Side-chain recognition between a minibinder and a bacterial DUF1491 family protein

The target is a bacterial DUF1491 family protein with the sequence: MRVTSELFVSALVRRIFSENGFAAVTRKGNAEAGAILIVVDRLDGTFDFYSPAPQAFFDDDAGQGDGGRLFEKTLEAVAREAVDKRLESEARMDPDFWVVDIEAEAGNVELPTAEPEHPRNPADDFFRL

The starting design is a 63-residue minibinder: GSLTEAEAKRILKEAIKALYYELAKKARKEAGGDDPSVLISDAGMRELMDFNTEFYQELQALL

Computed backbone of the complex, before any changes:
Amino acid sequence: MRVTSELFVSALVRRIFSENGFAAVTRKGNAEAGAILIVVDRLDGTFDFYSPAPQAFFDDDAGQGDGGRLFEKTLEAVAREAVDKRLESEARMDPDFWVVDIEAEAGNVELPTAEPEHPRNPADDFFRL
Amino acid sequence: GSLTEAEAKRILKEAIKALYYELAKKARKEAGGDDPSVLISDAGMRELMDFNTEFYQELQALL
Repeated sequence: MRVTSELFVSALVRRIFSENGFAAVTRKGNAEAGAILIVVDRLDGTFDFYSPAPQAFFDDDAGQGDGGRLFEKTLEAVAREAVDKRLESEARMDPDFWVVDIEAEAGNVELPTAEPEHPRNPADDFFRL
Repeated sequence: GSLTEAEAKRILKEAIKALYYELAKKARKEAGGDDPSVLISDAGMRELMDFNTEFYQELQALL
């Protein structure tokens, strides 16, 4: 069982403001299950866009430290027009989603993501060599 | 010149920040102090979300 979309968004906004950041809910969606879309203003004229990650890896029993929601960065460092086009597409498909705008220099935002965070293996170390 | 979309968004951002910190200050005062770990109440959060979405729509209508 996962936390409602409204509760997740509320907790996210509180956390960002408690860290002296900025977040704004610019679109309210379905309170229980609306998809949550995140627009990150990198403060350099570019934006990142996060969509709900596919629930591809694990069942709903994985111990929900992230409130049962993972995100995927689907646009990175793009112009505003690309974000606006994506949001227009989402609105035509499903009007019940949430949008949270976040400001984060260099895109430094902490979101539960599908990116790997396991013990490093030797291949990972070689990328810096 | 006229108000640009970027300027309207900046005005909205400043209004949202001002409202958040006033609601957080209210919550801290009701808790009996100035403890910065005390966060905005659930009622304050709903007020903030309503303000954000209503004001955003009003600004979009002016552009």

All structures and effects on binding described here are computed predictions, not measurements.

The binder meets the target with two helices and the loop between them. Helix 1 lies against the target's aromatic residues F17 and F22. The loop and the start of helix 2 surround target R14 with backbone hydrogen bonds and a salt bridge. Helix 2 then crosses a largely nonpolar patch, including target V9, V13, V25 and W98, and reaches target T26, R27 and K28. Each variant is compared with the baseline, the best design so far, which is initially the starting sequence.

In the Y20->I + M45->Q variant, the binder's predicted hold on the target is weaker. In the baseline, Y20 of helix 1 rests against target F17, and M45 of helix 2 lies across target S10, V13 and R14. The variant cannot be placed reliably. Losing the aromatic ring or making position 45 polar could each be responsible.

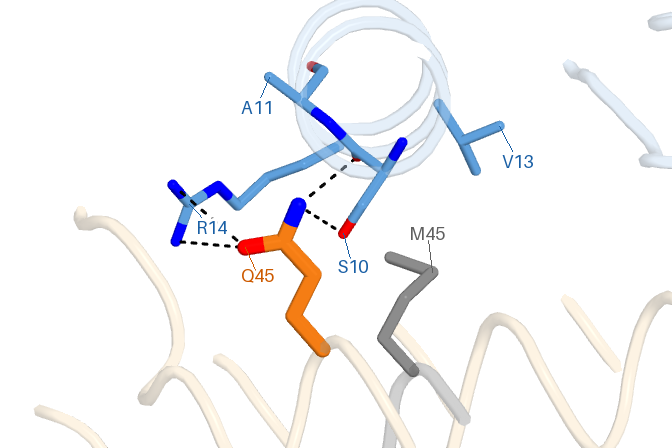
M45->Q beside target S10, A11, V13 and R14, with the old side chain in gray, the new one in orange and target residues in blue. Throughout, dashed lines are the polar contacts of just the one model drawn; a bond that most other predictions lack is treated as absent in the text.

For N52->Q, the computed verdict is neutral. N52, on binder helix 2, only grazes target A24 and V25. The longer glutamine settles against both and hydrogen-bonds to the backbone of target A23 and V25. Meanwhile, binder S41 loses its backbone hydrogen bond to target R14, which may offset the added contacts.

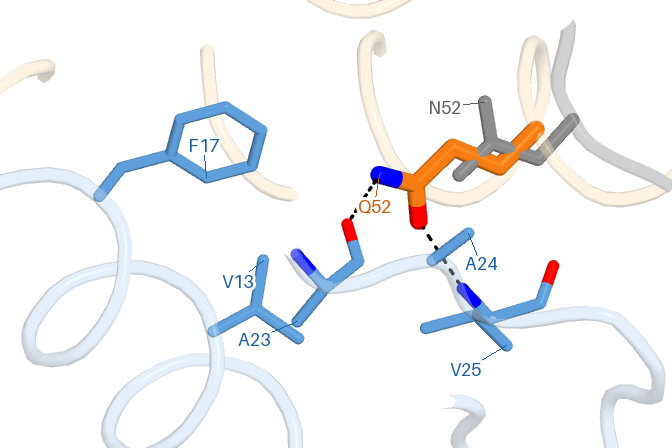
N52->Q with target V13, F17, A23, A24 and V25.

K13->F + Y56->T shows essentially no predicted change from the baseline. On helix 1, phenylalanine trades the salt bridge to target E103 for broader contact, adding target A23, A24 and D101. On helix 2, threonine keeps the tyrosine's contact with target T26, reaches R27 and hydrogen-bonds to the V25 backbone. The binder shifts into an apparently equivalent fit, and neither mutation is kept.

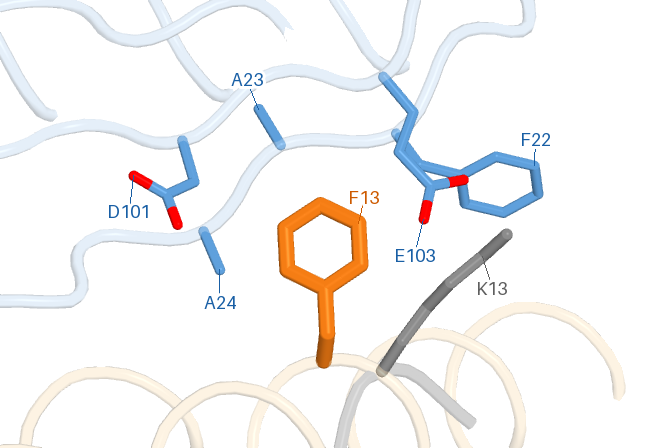
K13->F with target F22, A23, A24, D101 and E103.

When K17->M + M49->W is modeled, the complex is about as stable as before. Methionine at binder position 17 touches target F22, as lysine does. On helix 2, tryptophan retains the contacts of M49 with target V9, S10, V25 and W98 and adds E6 and K28. There seems to be room for the ring, though the pair brings no net benefit.

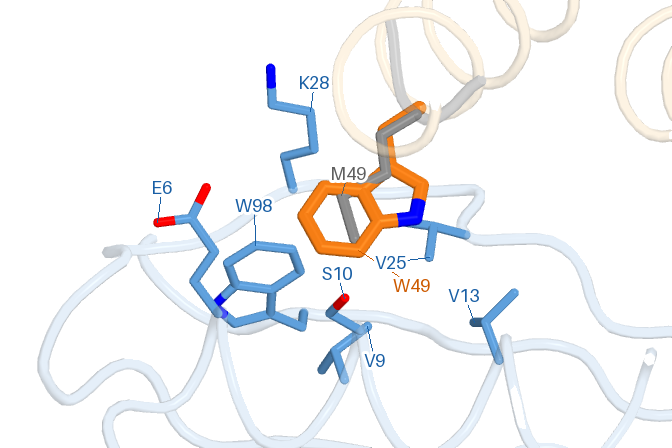
M49->W among target E6, V9, S10, V13, V25, K28 and W98.

S41->R leaves predicted binding about the same. This binder loop position loses its backbone hydrogen bond to target R14 and now only brushes it. Contacts gained elsewhere, including a salt bridge from binder K9 to target E103, may compensate. The starting design remains the baseline.

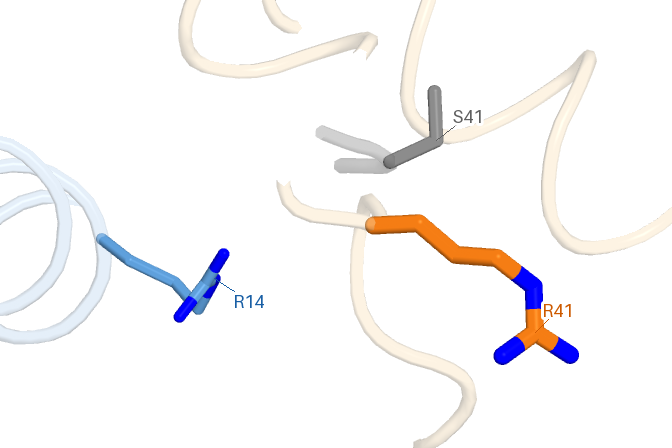
S41->R beside target R14.

In the Y20->F variant, the modeled grip on the target is weaker. Phenylalanine keeps the ring that meets target F17 and lacks only the hydroxyl, yet no dependable binding arrangement emerges. The baseline contacts show no hydrogen bond from that hydroxyl to the target, so they do not explain the loss.

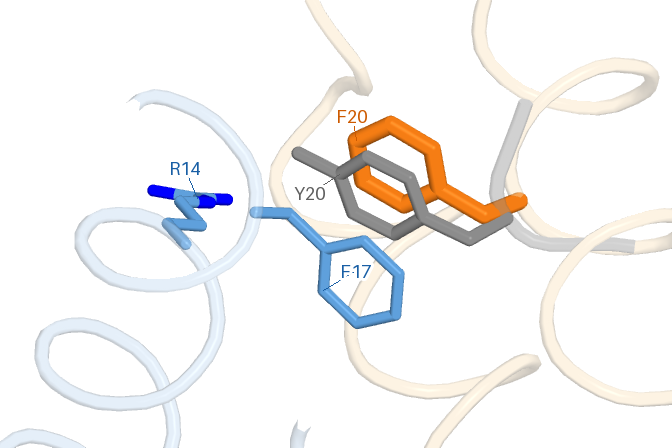
Y20->F with target R14 and F17.

For I40->Y, the predicted verdict is a loss. I40, in the binder loop, leans on target R14 and hydrogen-bonds to it through the backbone. With tyrosine, the binder's position becomes uncertain. A bulky ring may be hard to accommodate while the loop stays aligned with the arginine.

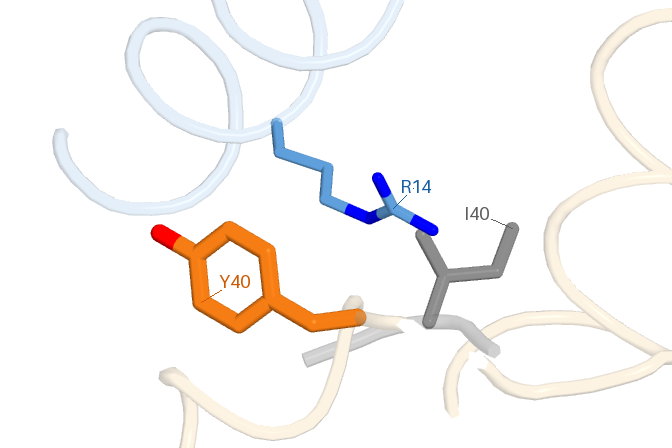
I40->Y near target R14, with the variant laid onto the baseline's pose.

M45->T registers as a computed regression from the baseline. Methionine's long, flexible chain spans target S10, V13 and R14, whereas threonine is short, polar and less suited to a helix. It probably cannot cover the same surface, although there is no trustworthy complex in which to check.

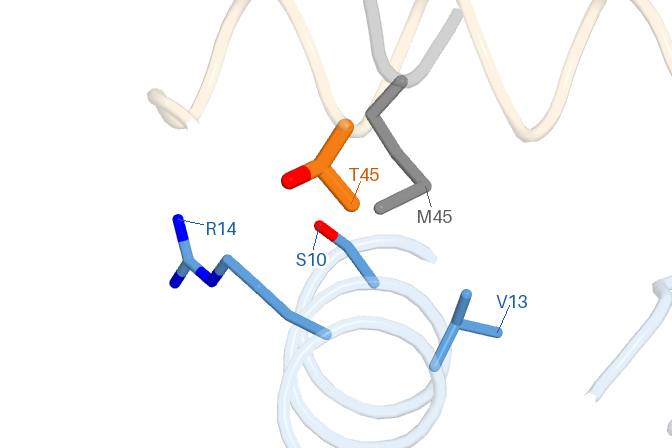
M45->T facing target S10, V13 and R14.

When I40->P is modeled, the complex is greatly stabilized. Proline gives up isoleucine's side-chain contact with target R14 but preserves the backbone hydrogen bond. Elsewhere, binder K17 reaches target F17, and binder N52 closes onto target A24 and bonds to the V25 backbone. Binder K9 no longer sits near the like charge of target R80, and binder M49 leaves target S10. Proline restricts backbone rotation, so it may hold the loop in a shape that seats both helices better. This variant becomes the baseline.

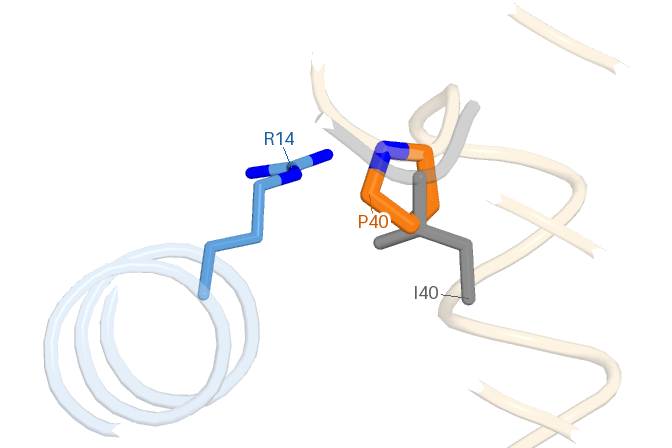
I40->P beside target R14.

N52->Q, now made alongside P40, greatly weakens predicted binding. Asparagine already bonds to the backbone of target V25. Glutamine keeps that bond and adds one to target A23, but binder Y21 loses target F17 and binder M45 loses target S10. The extra length, neutral earlier, may now displace a well-seated binder: the effect of a mutation depends on its background.

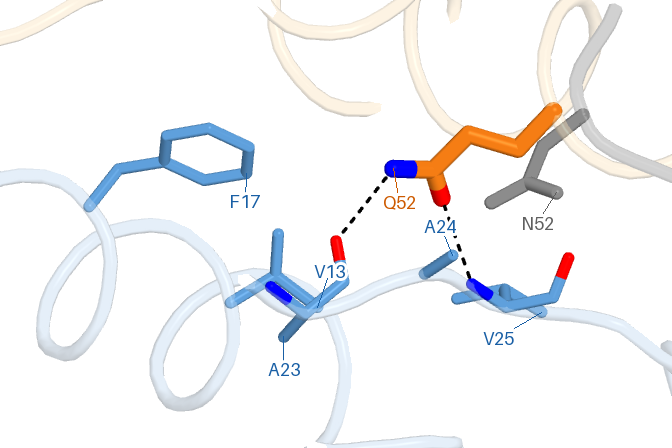
N52->Q in the P40 background, with target V13, F17, A23, A24 and V25.

In the E5->M + Y20->R variant, the expected hold on the target is far weaker. Binder E5, on helix 1, only skims target R80 in the baseline, while Y20 lies against target F17. The variant has no well-defined placement. Earlier losses involving position 20 cast suspicion on the arginine, but the two mutations are not separated.

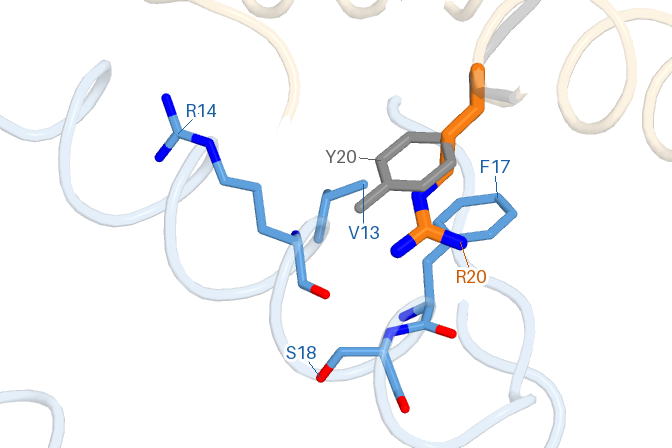
Y20->R near target V13, R14, F17 and S18, with the variant laid onto the baseline's pose.

For N52->L, the computed verdict is a large loss. Leucine is close to asparagine in size, but its side chain cannot hydrogen-bond to the backbone of target V25, and the binder finds no convincing fit. Together with the glutamine result, this suggests that the target strand selects for both polarity and length in this background.

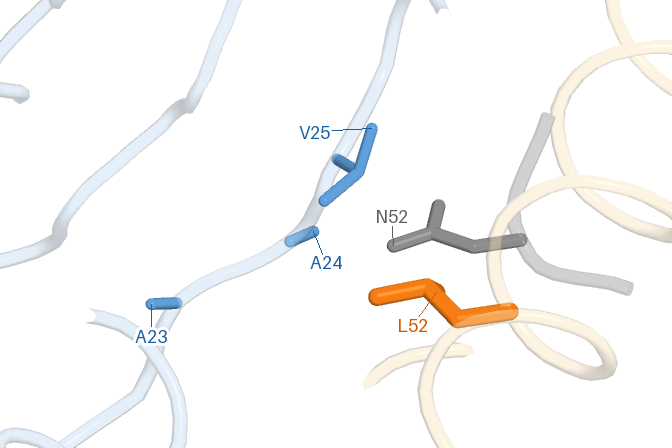
N52->L with target A23, A24 and V25.

K17->H + R46->P is a steep predicted regression from the baseline. Binder K17 bridges target F17 and F22, while binder R46 makes only glancing contact with target E6. The variant's bound geometry is unresolved. Histidine lacks lysine's long aliphatic stem, and proline is likely to distort helix 2, so either could contribute.

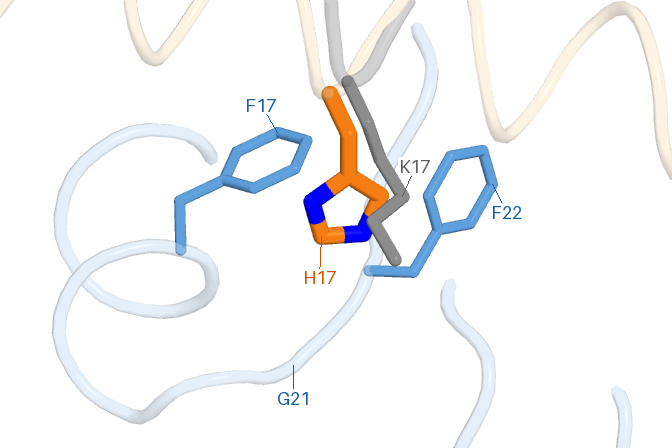
K17->H with target F17, G21 and F22.

When L12->H + I16->S is modeled, the complex is greatly stabilized. Both positions lie on binder helix 1. L12 has no persistent target contact, and histidine only just reaches target A24 and T26. Serine touches target F22, as isoleucine does, while binder N52 loses its packing against target V25 but keeps the hydrogen bond. These small changes do not explain so large a gain, and neither mutation can be credited alone. Both join P40 in the baseline.

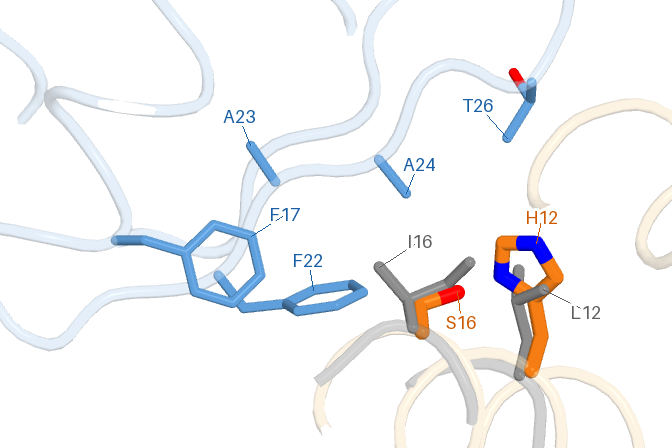
L12->H + I16->S with target F17, F22, A23, A24 and T26.

Y21->K sharply weakens predicted binding. The tyrosine, on binder helix 1, rests on target F17, whereas lysine finds no lasting partner. Binder K17 also leaves that ring, binder K9 loses a salt bridge to target D41, and binder T53 parts from target T26. Although helix 2 gains other contacts, the pattern suggests that Y21 helps position the wider interface.

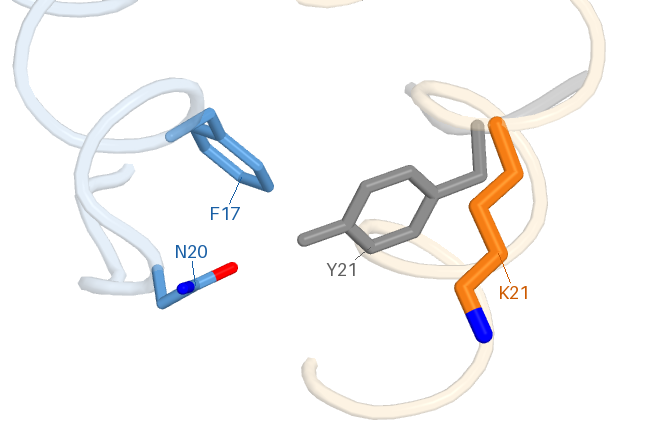
Y21->K with target F17 and N20.

In the Y56->Q variant, the binder's computed hold is far weaker. Y56 covers target T26, and with glutamine no reliable complex is predicted. The ring's broad surface may matter, but it need not be the only solution: threonine is tolerated here together with K13->F in the starting background, where it makes a hydrogen bond of its own.

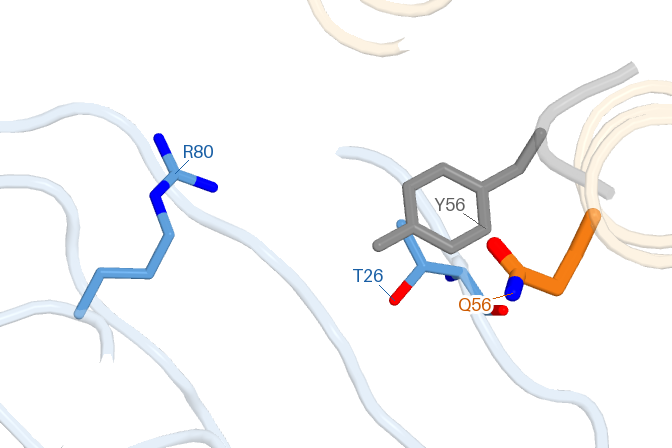
Y56->Q with target T26 and R80.

For M45->I, the predicted verdict is a loss. Isoleucine touches the same target residues as methionine, S10, V13 and R14. However, binder K17 and Y21 both lose target F17, and binder S41 loses its bond to target R14, while binder L39 and M49 gain contacts. The branched side chain may seat helix 2 differently, so nonpolar character alone seems insufficient. M45 is retained.

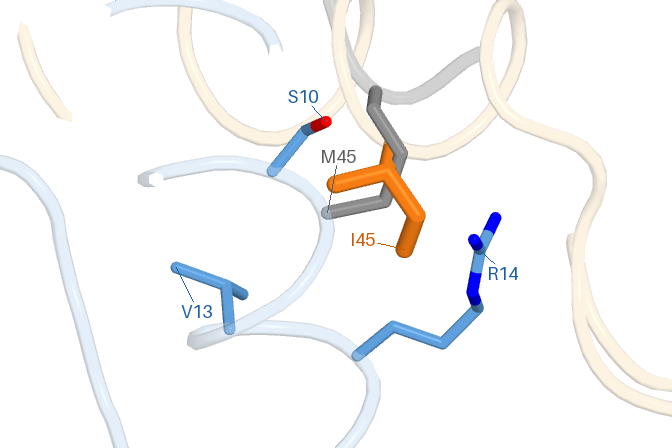
M45->I facing target S10, V13 and R14.

The best design overall, predicted to bind far better than the start, carries L12->H + I16->S + I40->P: GSLTEAEAKRIHKEASKALYYELAKKARKEAGGDDPSVLPSDAGMRELMDFNTEFYQELQALL

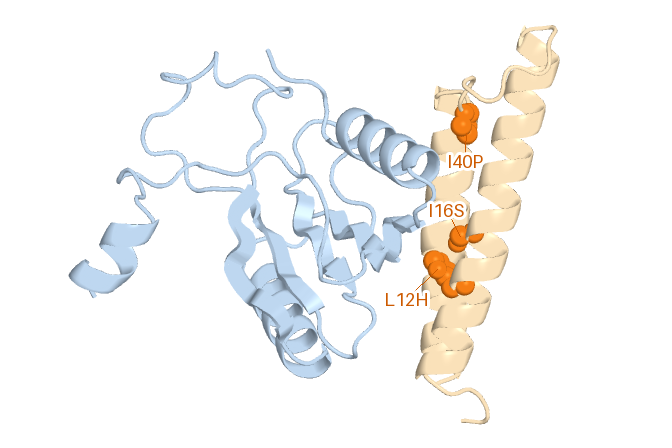
The final complex, with the target in pale blue, the binder in pale orange and the side chains from L12->H + I16->S + I40->P as orange spheres.

The predictions favor a binder that surrounds target F17 with Y20, Y21 and the stem of K17, and holds target R14 through the backbone of P40 and S41 and the charge of D42. On helix 2, they favor flexible, unbranched methionine at 45, tyrosine at 56 over target T26 and, with P40 present, the short amide of N52 against the backbone of target V25. On helix 1, H12 and S16 are favored as a pair. Salt bridges from binder E5, K9, K13 and D50 to target R80, D41, E103 and K28, respectively, complete the modeled interface, though none of these binder residues is mutated alone.

Binder positions 13, 41 and 49 appear tolerant in the starting background, but the variants with larger side chains there bring no predicted gain. The predictions disfavor replacing Y20, even with phenylalanine, as well as lysine at 21, tyrosine at 40, branched or polar residues at 45, leucine or glutamine at 52 alongside P40, and glutamine at 56. Proline within helix 2 is also suspect. Against this target, they appear to reward side chains that let both helices sit well together more than those that simply add local contacts.